Engineer: The target is a Sel1 repeat family protein from a Gammaproteobacteria bacterium.

Target sequence: MKAAEQGDAEAQFHLGLIYDLGDGVPEDNATAMHWYQKAAEQGEVRAQVNLGSMYARGDGVLKDDMAAFNWYQKAAELGFAMAQYNVGVMYDFGRGVPENEVMAVHWYQKSAKQGDFFAQWNLAVKLYNGEGVAEDKVQAYAWIDIAAERSNNSEIIDVKEIIASTLTQAEIAAAENLSIELSKTSDRKAE

Starting antibody Fv, numbered sequentially along each chain: VH: QVQLVQSGAEVKKPGASVKLSCKASGYTSLSYYAHWVRQAPGQSLEWLGWIDHKKGETQYSQKFQDRVTITRDTSARTSYMELSSLRSGDTAVYFCARSHDLPGNLTMNYWGKGTLVTVSS VL: DIQMTQSPDSLAVSLGERATINCKSSQSLYDEKYKKNLLAWYQQKPGQPPKVLIYWASTRASGVPDRFSASGSGTDFTLTISSLQAADVAVYYCHQSYSDRQTFGQGTKVEIK

Modelled complex:
Amino acid sequence: MKAAEQGDAEAQFHLGLIYDLGDGVPEDNATAMHWYQKAAEQGEVRAQVNLGSMYARGDGVLKDDMAAFNWYQKAAELGFAMAQYNVGVMYDFGRGVPENEVMAVHWYQKSAKQGDFFAQWNLAVKLYNGEGVAEDKVQAYAWIDIAAERSNNSEIIDVKEIIASTLTQAEIAAAENLSIELSKTSDRKAE
Amino acid sequence: QVQLVQSGAEVKKPGASVKLSCKASGYTSLSYYAHWVRQAPGQSLEWLGWIDHKKGETQYSQKFQDRVTITRDTSARTSYMELSSLRSGDTAVYFCARSHDLPGNLTMNYWGKGTLVTVSS
Amino acid sequence: DIQMTQSPDSLAVSLGERATINCKSSQSLYDEKYKKNLLAWYQQKPGQPPKVLIYWASTRASGVPDRFSASGSGTDFTLTISSLQAADVAVYYCHQSYSDRQTFGQGTKVEIK
């Protein structure tokens, strides 16, 4: 608390998180938002994402999709994969910005290349359906295959099997090679 | 794992309406179809309708189309089913279920535990 | 609406024996765009929600044991349990999603003889 009151951005973020979760204090969304706001204004990217999420849900503040988009966008341009995913979602559903599936895919691609699990999953579905991007079931399989390696989530396994059922053996082999190639980028960033 | 958490049991009088909710919890897809299916005691499954969670488009069974309304709240990952003009024959367990947003496959892969609605005078 | 008719209505089979359930639709379920029959099979045990076993008429869902298999196309479909186990006592439903207005068969109850 003392470091946060003195302007330490990381301390401000952690204090916001304590009130957001109710960790040793009663949960207090308004207080959490206050401290996140201070940290976010100093460029603390986790606070920017959490503040954006509070606006998107209306936690401690009236729901405001435009404010949510603006905070997510700032963190996304700093390269934060979760923020890039959230910007993609906001374009996908037209929240705080006009709906635009092409922009959604653009931001999902950036996030997916950084290993963001949900971005990889959503990108695979977009490629399978040809929504915001030309239909490409081979690339769709490659992305869902990467997501499946990181999760025992049954929905991911189902999607992978469904996509595989639409491919020839040659196409599956090509997609598996592509999956390996795409994973090298994600693995390097995780190191 | 995705879990479909349904609202609690309801007791209603004939002529009333009921609105049930189904919330997806856990890490799950943003694009899917939410289905509603009911089963009266000792009877077969009856499909009531679906909603495309992203687009908000709906389709209803012919039998129920004049009395059922399915809606959703995309930010809460929740679907709702409202059945109006209740009668004793509407006493049933009401399930929510979901299918992937994959063209050509609307198989209901995940199911809620069901909500009992009892209609009695 | 597409009518879905199952036979038999109930079936008693000895443990380890083969169980066969038939489903007939009032029109073809074959989708030319996806080249699949949009027919699924569900299992429902007492007091539980249904669980998908088969989709696209013949594809086993994830985690479903190999003793469950299915075949058919167009209007005629079959679910087979190659060696019935006690855990397989349930009601089985076929379901079509070819039409936007989906329908279930009436169900087939499988019991141990």
């Amino acid at each position: 608390m003392k470091a946060a009151e003195q302007g330490d951005a990381e301390a401000q973020f952690h204090l916001g998180l304590i009130y957001d979760l109710g960790d040793g204090v009663p949960e207090d969304n308004a207080t959490a938002m206050h401290w996140y706001q201070k940290a976010a204004e100093q460029g603390e990217v986790r606070a920017q994402v959490n503040l954006g999420s509070m606006y998107a849900r209306g936690d401690g503040v009236l729901k405001d999709d435009m404010a949510a988009f603006n905070w997510y966008q700032k963190a996304a341009e700093l390269g934060f994969a979760m923020a890039q995913y959230n910007v993609g979602v906001m374009y996908d559903f037209g929240r705080g910005v006009p709906e635009n599936e092409v922009m959604a895919v653009h931001w999902y691609q950036k996030s997916a290349k950084q290993g963001d699990f949900f971005a990889q999953w959503n990108l695979a579905v977009k490629l399978y359906n040809g929504e915001g991007v030309a239909e490409d079931k081979v690339q769709a399989y490659a992305w869902i295959d990467i997501a499946a390696e990181r999760s025992n989530n049954s929905e991911i396994i189902d999607v992978k099997e469904i996509i595989a059922s639409t491919l020839t053996q040659a196409e599956i082999a090509a997609a598996e090679n592509l999956s390996i190639e795409l994973s090298k980028t994600s693995d390097r960033k995780a190191e | 794992q995705v879990q479909l958490v349904q609202s609690g049991a309801e007791v209603k009088k004939p002529g009333a309406s009921v609105k049930l909710s189904c919330k997806a919890s856990g890490y799950t897809s943003l694009s899917y179809y939410a289905h509603w299916v009911r089963q009266a005691p000792g009877q077969s499954l009856e499909w009531l309708g679906w909603i495309d969670h992203k687009k908000g488009e709906t389709q209803y069974s012919q039998k129920f189309q004049d009395r059922v309304t399915i809606t959703r709240d995309t930010s809460a990952r929740t679907s709702y089913m409202e059945l109006s003009s209740l009668r004793s024959g509407d006493t049933a367990v009401y399930f929510c279920a979901r299918s992937h947003d994959l063209p050509g496959n609307l198989t209901m892969n995940y199911w809620g535990k069901g909500t009992l609605v009892t209609v009695s005078s | 609406d597409i009518q879905m008719t199952q036979s038999p209505d109930s079936l008693a089979v000895s443990l380890g024996e083969r169980a066969t359930i038939n489903c007939k639709s009032s029109q073809s379920l074959y989708d030319e765009k996806y080249k699949k029959n949009l027919l699924a099979w569900y299992q429902q045990k007492p007091g539980q929600p249904p669980k998908v076993l088969i989709y696209w008429a013949s594809t086993r869902a994830s985690g479903v044991p190999d003793r469950f298999s299915a075949s058919g196309s167009g209007t005629d479909f079959t679910l087979t349990i190659s060696s019935l186990q006690a855990a397989d006592v349930a009601v089985y439903y076929c379901h079509q999603s070819y039409s936007d207005r989906q329908t279930f068969g009436q169900g087939t109850k499988v019991e141990i003889k």

Analyst: The structures and binding effects here all come from computation, not measurement.

Engineer: The first mutant is heavy-chain S29G/N109S. S29 rests against target W121, and N109 grazes target D158. Is it likely to be stickier?

Analyst: Yes, it is predicted to be stickier and becomes the template. The G29 backbone hydrogen-bonds to target E155, while S109 makes no lasting contact. Glycine may let the loop settle closer, though neither change is tested alone.

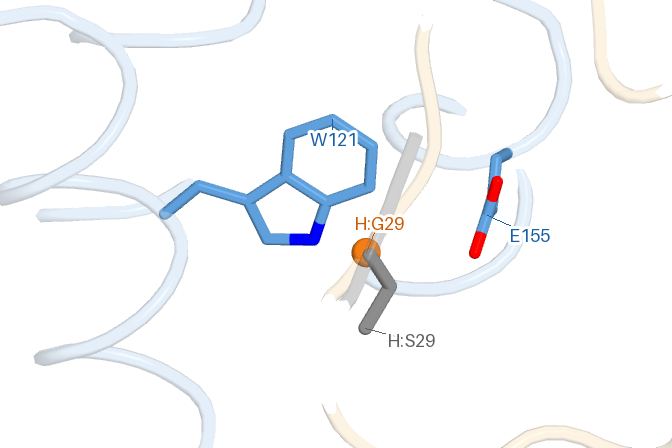
Heavy-chain S29G near target W121 and E155, with the old side chain gray, the new one orange and target residues blue. Dashes in these pictures mark polar contacts in a single prediction; the text counts only contacts that most of the models share.

Engineer: Heavy-chain D101 bonds through its backbone to target N129 and lies near target E131. Should D101N be considered a gain of binding?

Analyst: Yes, it gains predicted binding and is carried forward. Asparagine keeps the backbone bond and probably relieves the repulsion between the acidic side chains.

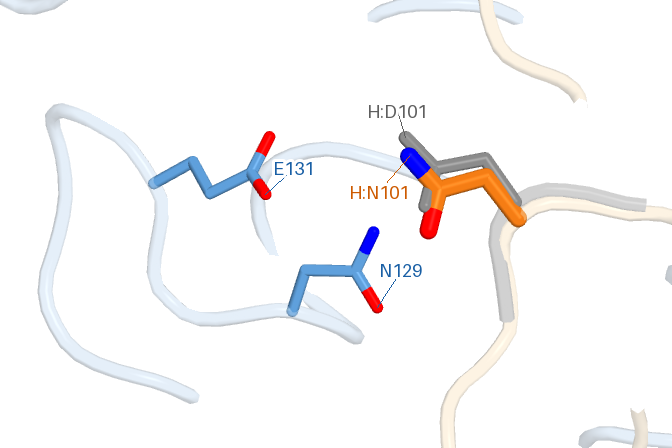
Heavy-chain D101N with target N129 and E131.

Engineer: Heavy-chain P103 leans on target N129. Is P103K deleterious?

Analyst: No, it is computed to be advantageous and joins the template. K103 makes backbone hydrogen bonds with target Y128 and N129, and heavy-chain L102 now reaches target V125. Proline lacks a backbone NH, so replacing it plausibly lets this CDR-H3 loop bond more fully.

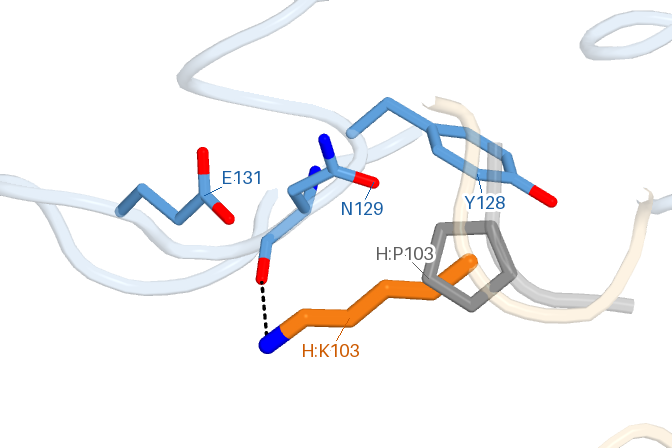
Heavy-chain P103K with target Y128, N129 and E131.

Engineer: Classify heavy-chain L30I with light-chain K36R. L30 sits against target V89, F93 and N122, and K36 bonds to the backbone of target S165.

Analyst: Neutral in the predictions, so the template stays. Both new residues keep those contacts, as might be expected when one is still hydrophobic and the other still a long hydrogen-bond donor.

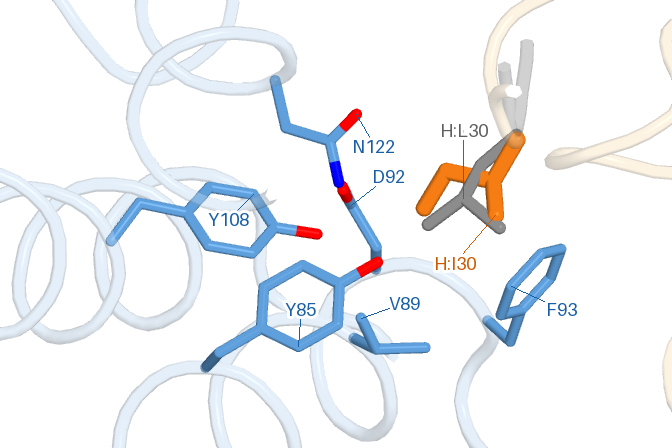
Heavy-chain L30I among target residues including V89, F93 and N122.

Engineer: Heavy-chain K54 touches target F93 and forms salt bridges with target D92, E99 and E101. Would K54H outcompete the template?

Analyst: Plausibly not; the models look evenly matched. Histidine gives up the salt bridges but hydrogen-bonds to D92 and still meets F93. Heavy-chain K55 takes over the pairing with E101, and the like-charge encounter with target K126 disappears, which may compensate.

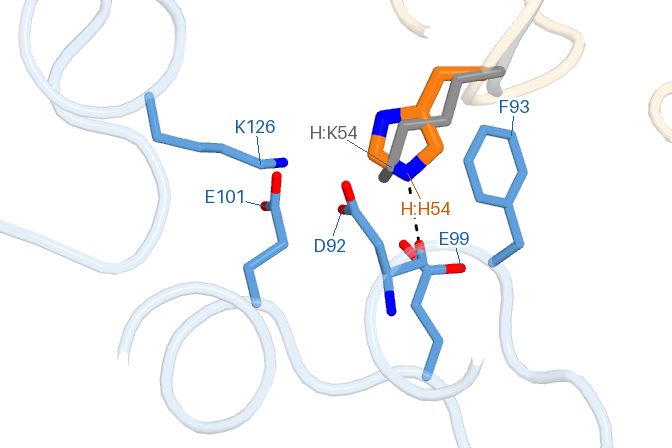
Heavy-chain K54H with target D92, F93, E99, E101 and K126.

Engineer: Light-chain T59 has no lasting contact with the target. Is T59N likely to make the antibody stickier?

Analyst: No, predicted binding is essentially unchanged. Asparagine only brushes target S165, probably too peripheral a contact to matter.

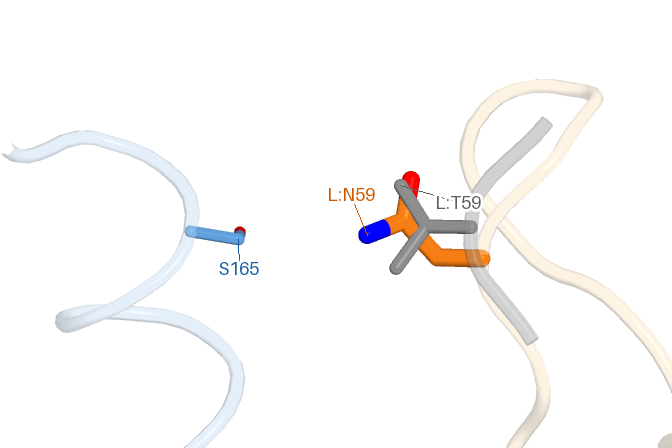
Light-chain T59N beside target S165.

Engineer: Heavy-chain N101 has its backbone bond to target N129, and heavy-chain N105 just reaches target I162. Does N101K/N105Y count as a gain?

Analyst: Yes, it gains modelled binding and becomes the template. K101 keeps the bond, and Y105 lies against I162. The ring may cover that hydrophobic side chain better, and lysine may suit nearby target E131, although no salt bridge appears. The credit can't be divided between them.

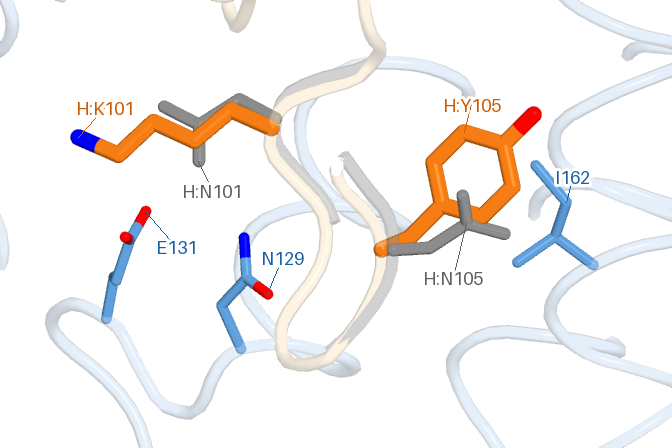
Heavy-chain N101K/N105Y with target N129, E131 and I162.

Engineer: Heavy-chain Y110 contacts target E155 and hydrogen-bonds to target D158 and the backbone of S154 and E155. Is Y110T deleterious?

Analyst: No, it is predicted to be neutral, and tyrosine stays. Threonine hardly reaches E155, but heavy-chain H100 picks up a bond to D158 and heavy-chain Q1 bonds to the target backbone. Those may offset the loss.

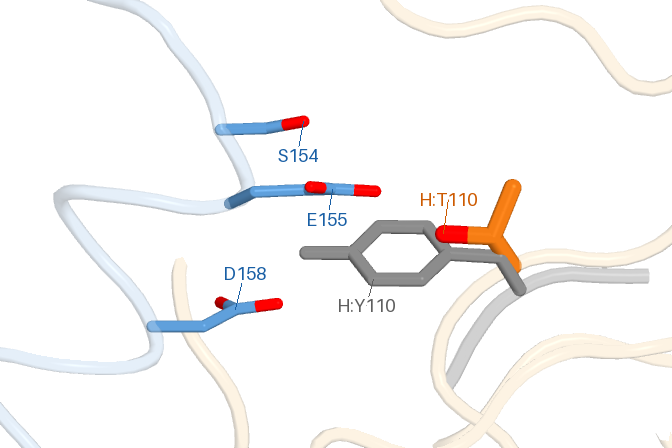
Heavy-chain Y110T with target S154, E155 and D158.

Engineer: How would you classify heavy-chain G29M/L102G? G29 bonds to target E155, and L102 nestles among target V125, Y128, V159 and I162.

Analyst: Strongly affinity-reducing, by prediction. M29 keeps the backbone bond and adds contact with target W121. G102, however, loses its hold on the target, and backbone bonds from heavy-chain K101 and K103 go too. Emptying that hydrophobic site is the likelier cause, though the changes come together.

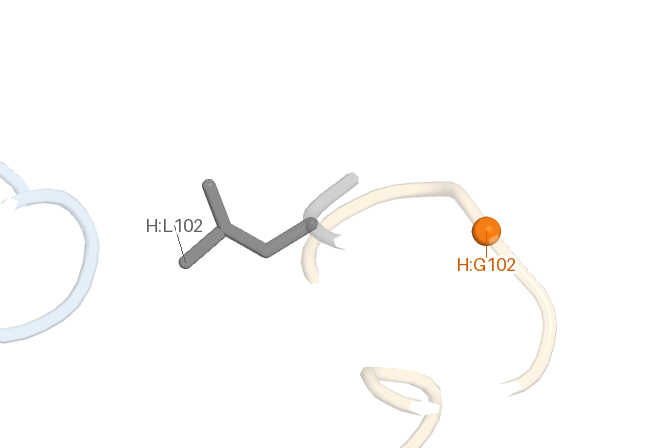
Heavy-chain L102G, with the old binder laid onto the new pose and no target residue close enough to draw.

Engineer: Heavy-chain S31 skims target V125, and light-chain S62 skims target I157, D158 and E161. Would S31N with S62E outcompete the template?

Analyst: Plausibly not; they are computed to be about level. N31 hydrogen-bonds to target N122 and meets V125, while E62 touches I157 but brings negative charge close to E161. Gains and costs may cancel.

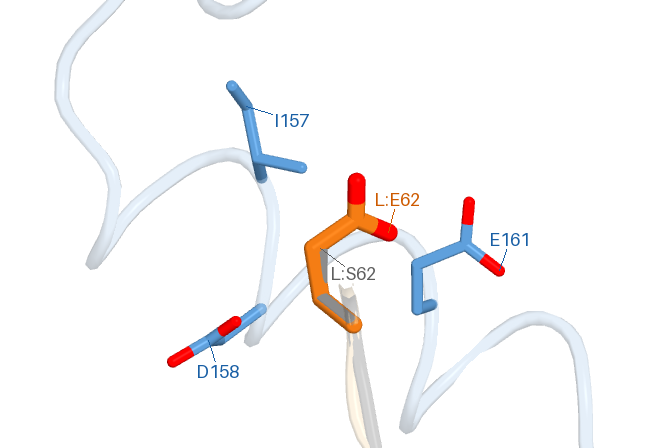
Light-chain S62E with target I157, D158 and E161.

Engineer: Heavy-chain K101 holds target N129 through its backbone. Is K101I likely to be stickier?

Analyst: No, it is predicted to be less sticky. The bond survives, though heavy-chain H100 loses contact with target I162. A branched hydrophobic side chain may fit this polar spot poorly, but the contacts don't settle it.

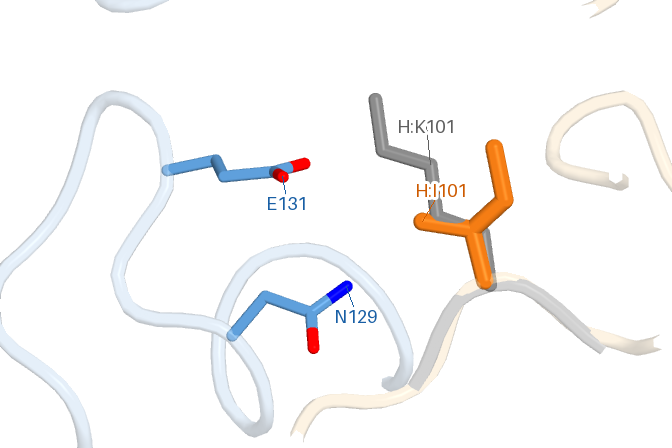
Heavy-chain K101I with target N129 and E131.

Engineer: Heavy-chain Y27 touches target F118 and bonds through its backbone to target N153, while heavy-chain T28 bonds to target E155. Is Y27T/T28H a gain?

Analyst: No, modelled binding is neutral. T27 keeps both interactions, suggesting the ring is dispensable. H28 loses the bond and only grazes E155 and target W121, while new bonds from heavy-chain H100 and Y110 may make up for it.

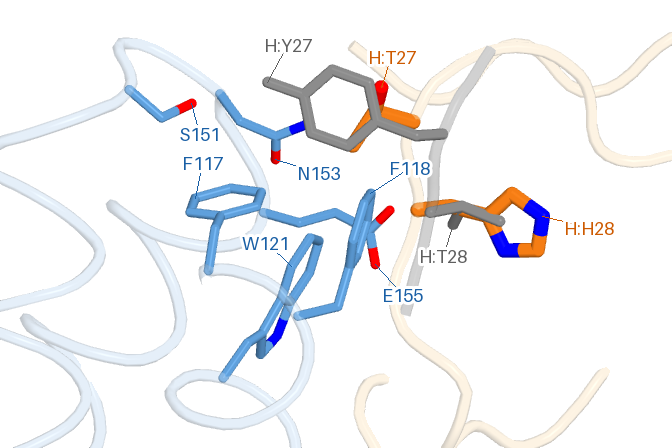
Heavy-chain Y27T/T28H near target residues including F118, W121, N153 and E155.

Engineer: Heavy-chain G29 bonds to target E155, and light-chain K36 to the backbone of target S165. Is G29D with K36L deleterious?

Analyst: Yes, it is predicted to be deleterious. D29 meets target W121, but both bonds vanish, as do those from heavy-chain Y27 and T28. Aspartate near E155 may push the loop away, and leucine's side chain cannot donate a hydrogen bond. Either could be responsible.

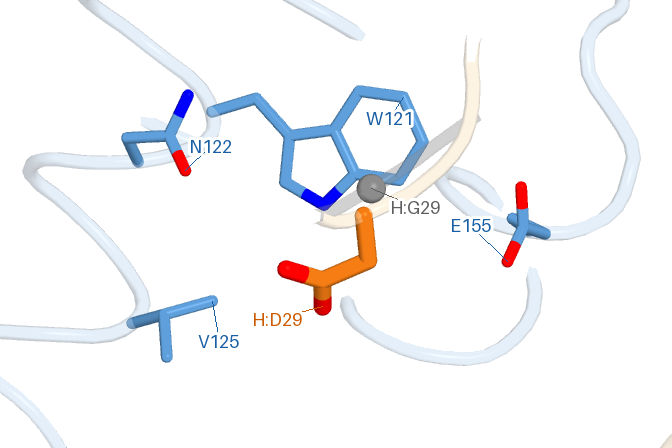
Heavy-chain G29D with target W121, N122, V125 and E155.

Engineer: Classify heavy-chain K101G with light-chain S62W. K101 has the backbone bond to target N129, and S62 lightly contacts target I157, D158 and E161.

Analyst: Neutral, as computed. Glycine keeps the bond, and tryptophan rests on I157. Lysine therefore seems inessential at 101, unless the tryptophan masks its loss.

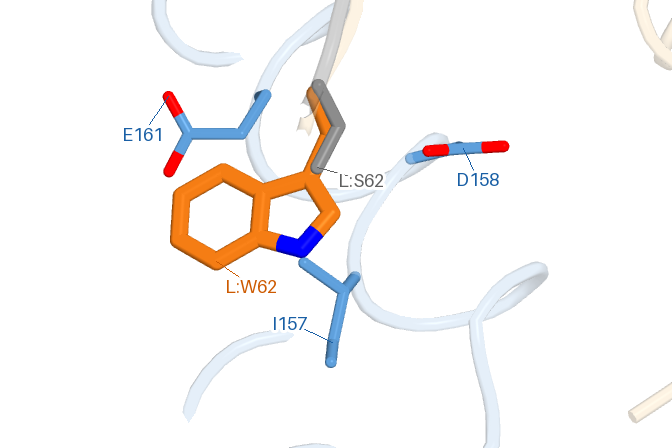
Light-chain S62W with target I157, D158 and E161.

Engineer: Heavy-chain L30 lies against target V89, F93 and N122, and light-chain W56 against target I162 and T166. Would L30Q with W56I outcompete the template?

Analyst: No, it is predicted to lose. Q30 bonds to target Y85 and retains F93 but leaves V89 and N122, and I56 only skirts target S165. Both changes give up hydrophobic contact, which the new hydrogen bonds apparently don't repay.

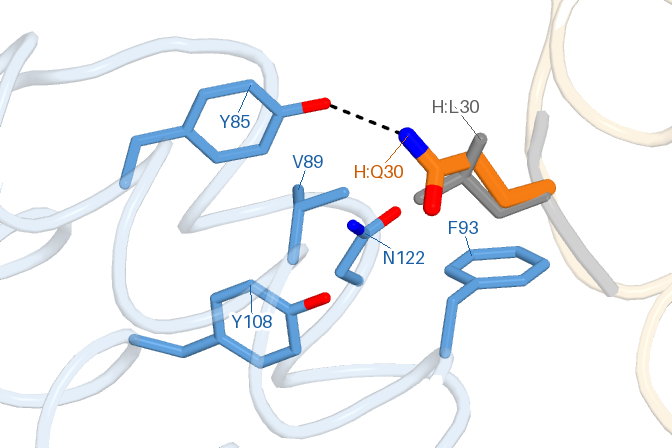
Heavy-chain L30Q among target residues including Y85, V89, F93 and N122.

Engineer: Heavy-chain K103 makes backbone bonds with target Y128 and N129. Is K103P likely to be stickier?

Analyst: No, it is predicted to be far less sticky. Proline touches both residues but bonds to neither, and heavy-chain L102 loses target V125. This mirrors P103K and supports the idea that the backbone matters here.

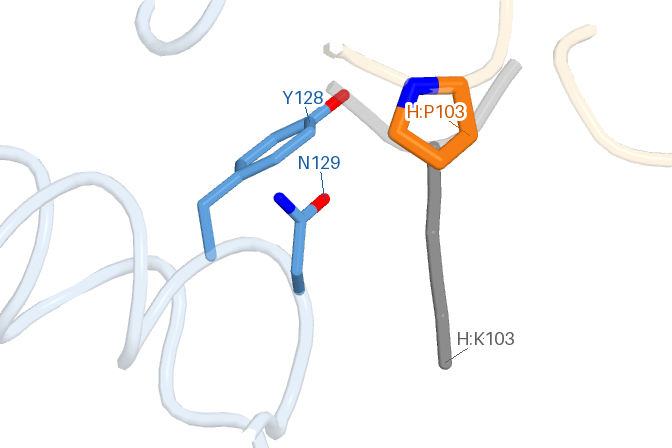
Heavy-chain K103P with target Y128 and N129.

Engineer: Heavy-chain Y27 contacts target F118 and N153, and heavy-chain L102 sits among target V125, Y128, V159 and I162. Should Y27N/L102F be considered a gain?

Analyst: No, it loses predicted binding. Both new residues keep those partners, but heavy-chain H100 slips off target D158 and V159. The bulkier phenylalanine may crowd it, though N27 could also contribute.

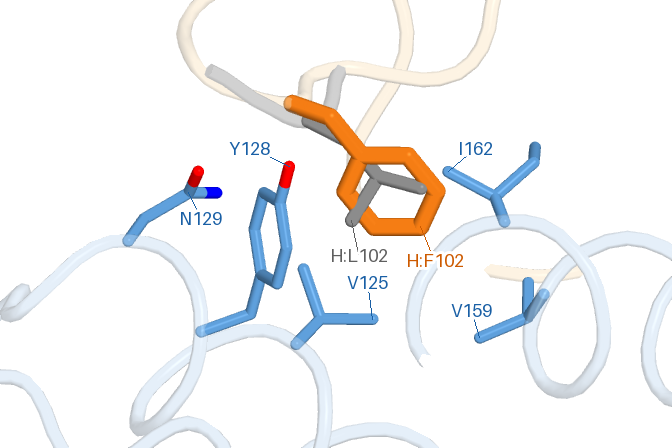
Heavy-chain L102F with target V125, Y128, N129, V159 and I162.

Engineer: Which design is best overall?

Analyst: The template carrying heavy-chain S29G/D101K/P103K/N105Y/N109S, with the light chain unchanged. It is predicted to bind far better than the start, and its modelled interface is confident.

Final sequence: VH: QVQLVQSGAEVKKPGASVKLSCKASGYTGLSYYAHWVRQAPGQSLEWLGWIDHKKGETQYSQKFQDRVTITRDTSARTSYMELSSLRSGDTAVYFCARSHKLKGYLTMSYWGKGTLVTVSS VL: DIQMTQSPDSLAVSLGERATINCKSSQSLYDEKYKKNLLAWYQQKPGQPPKVLIYWASTRASGVPDRFSASGSGTDFTLTISSLQAADVAVYYCHQSYSDRQTFGQGTKVEIK

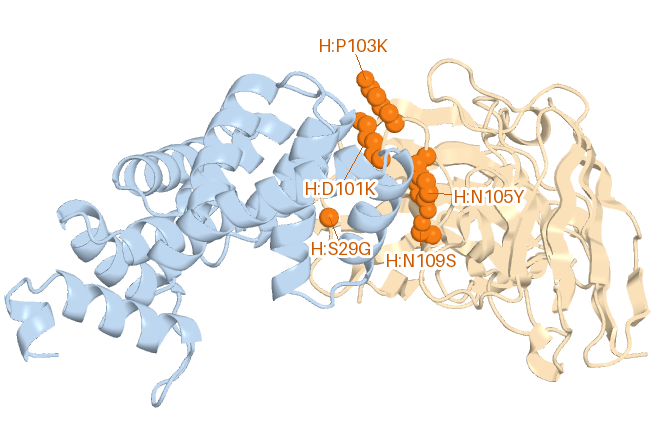
The whole final complex, with the target pale blue, the binder pale orange and side chains that differ from the start as orange spheres.

Engineer: What does this target want from a binder?

Analyst: The predictions favor a CDR-H3 that combines hydrophobic fit with backbone bonding. That means leucine at heavy-chain 102 against target V125, Y128, V159 and I162, flanked by residues that bond to target Y128 and N129. Lysine serves at both 101 and 103, and tyrosine at 105 covers I162.

They also favor leucine or isoleucine at heavy-chain 30 against target V89 and F93, and glycine at 29 beside target E155, which also pairs with heavy-chain R98. On the light chain, the best design keeps W56 over target I162 and a hydrogen-bond donor at 36 for target S165. Heavy-chain 54 and 110 and light-chain 59 tolerate the changes tried.

The clearest things to avoid are proline at heavy-chain 103 and aspartate or isoleucine at 101. On evidence from paired changes only, the predictions also disfavor glycine or phenylalanine at heavy-chain 102, aspartate at 29, glutamine at 30, leucine at light-chain 36 and isoleucine at light-chain 56.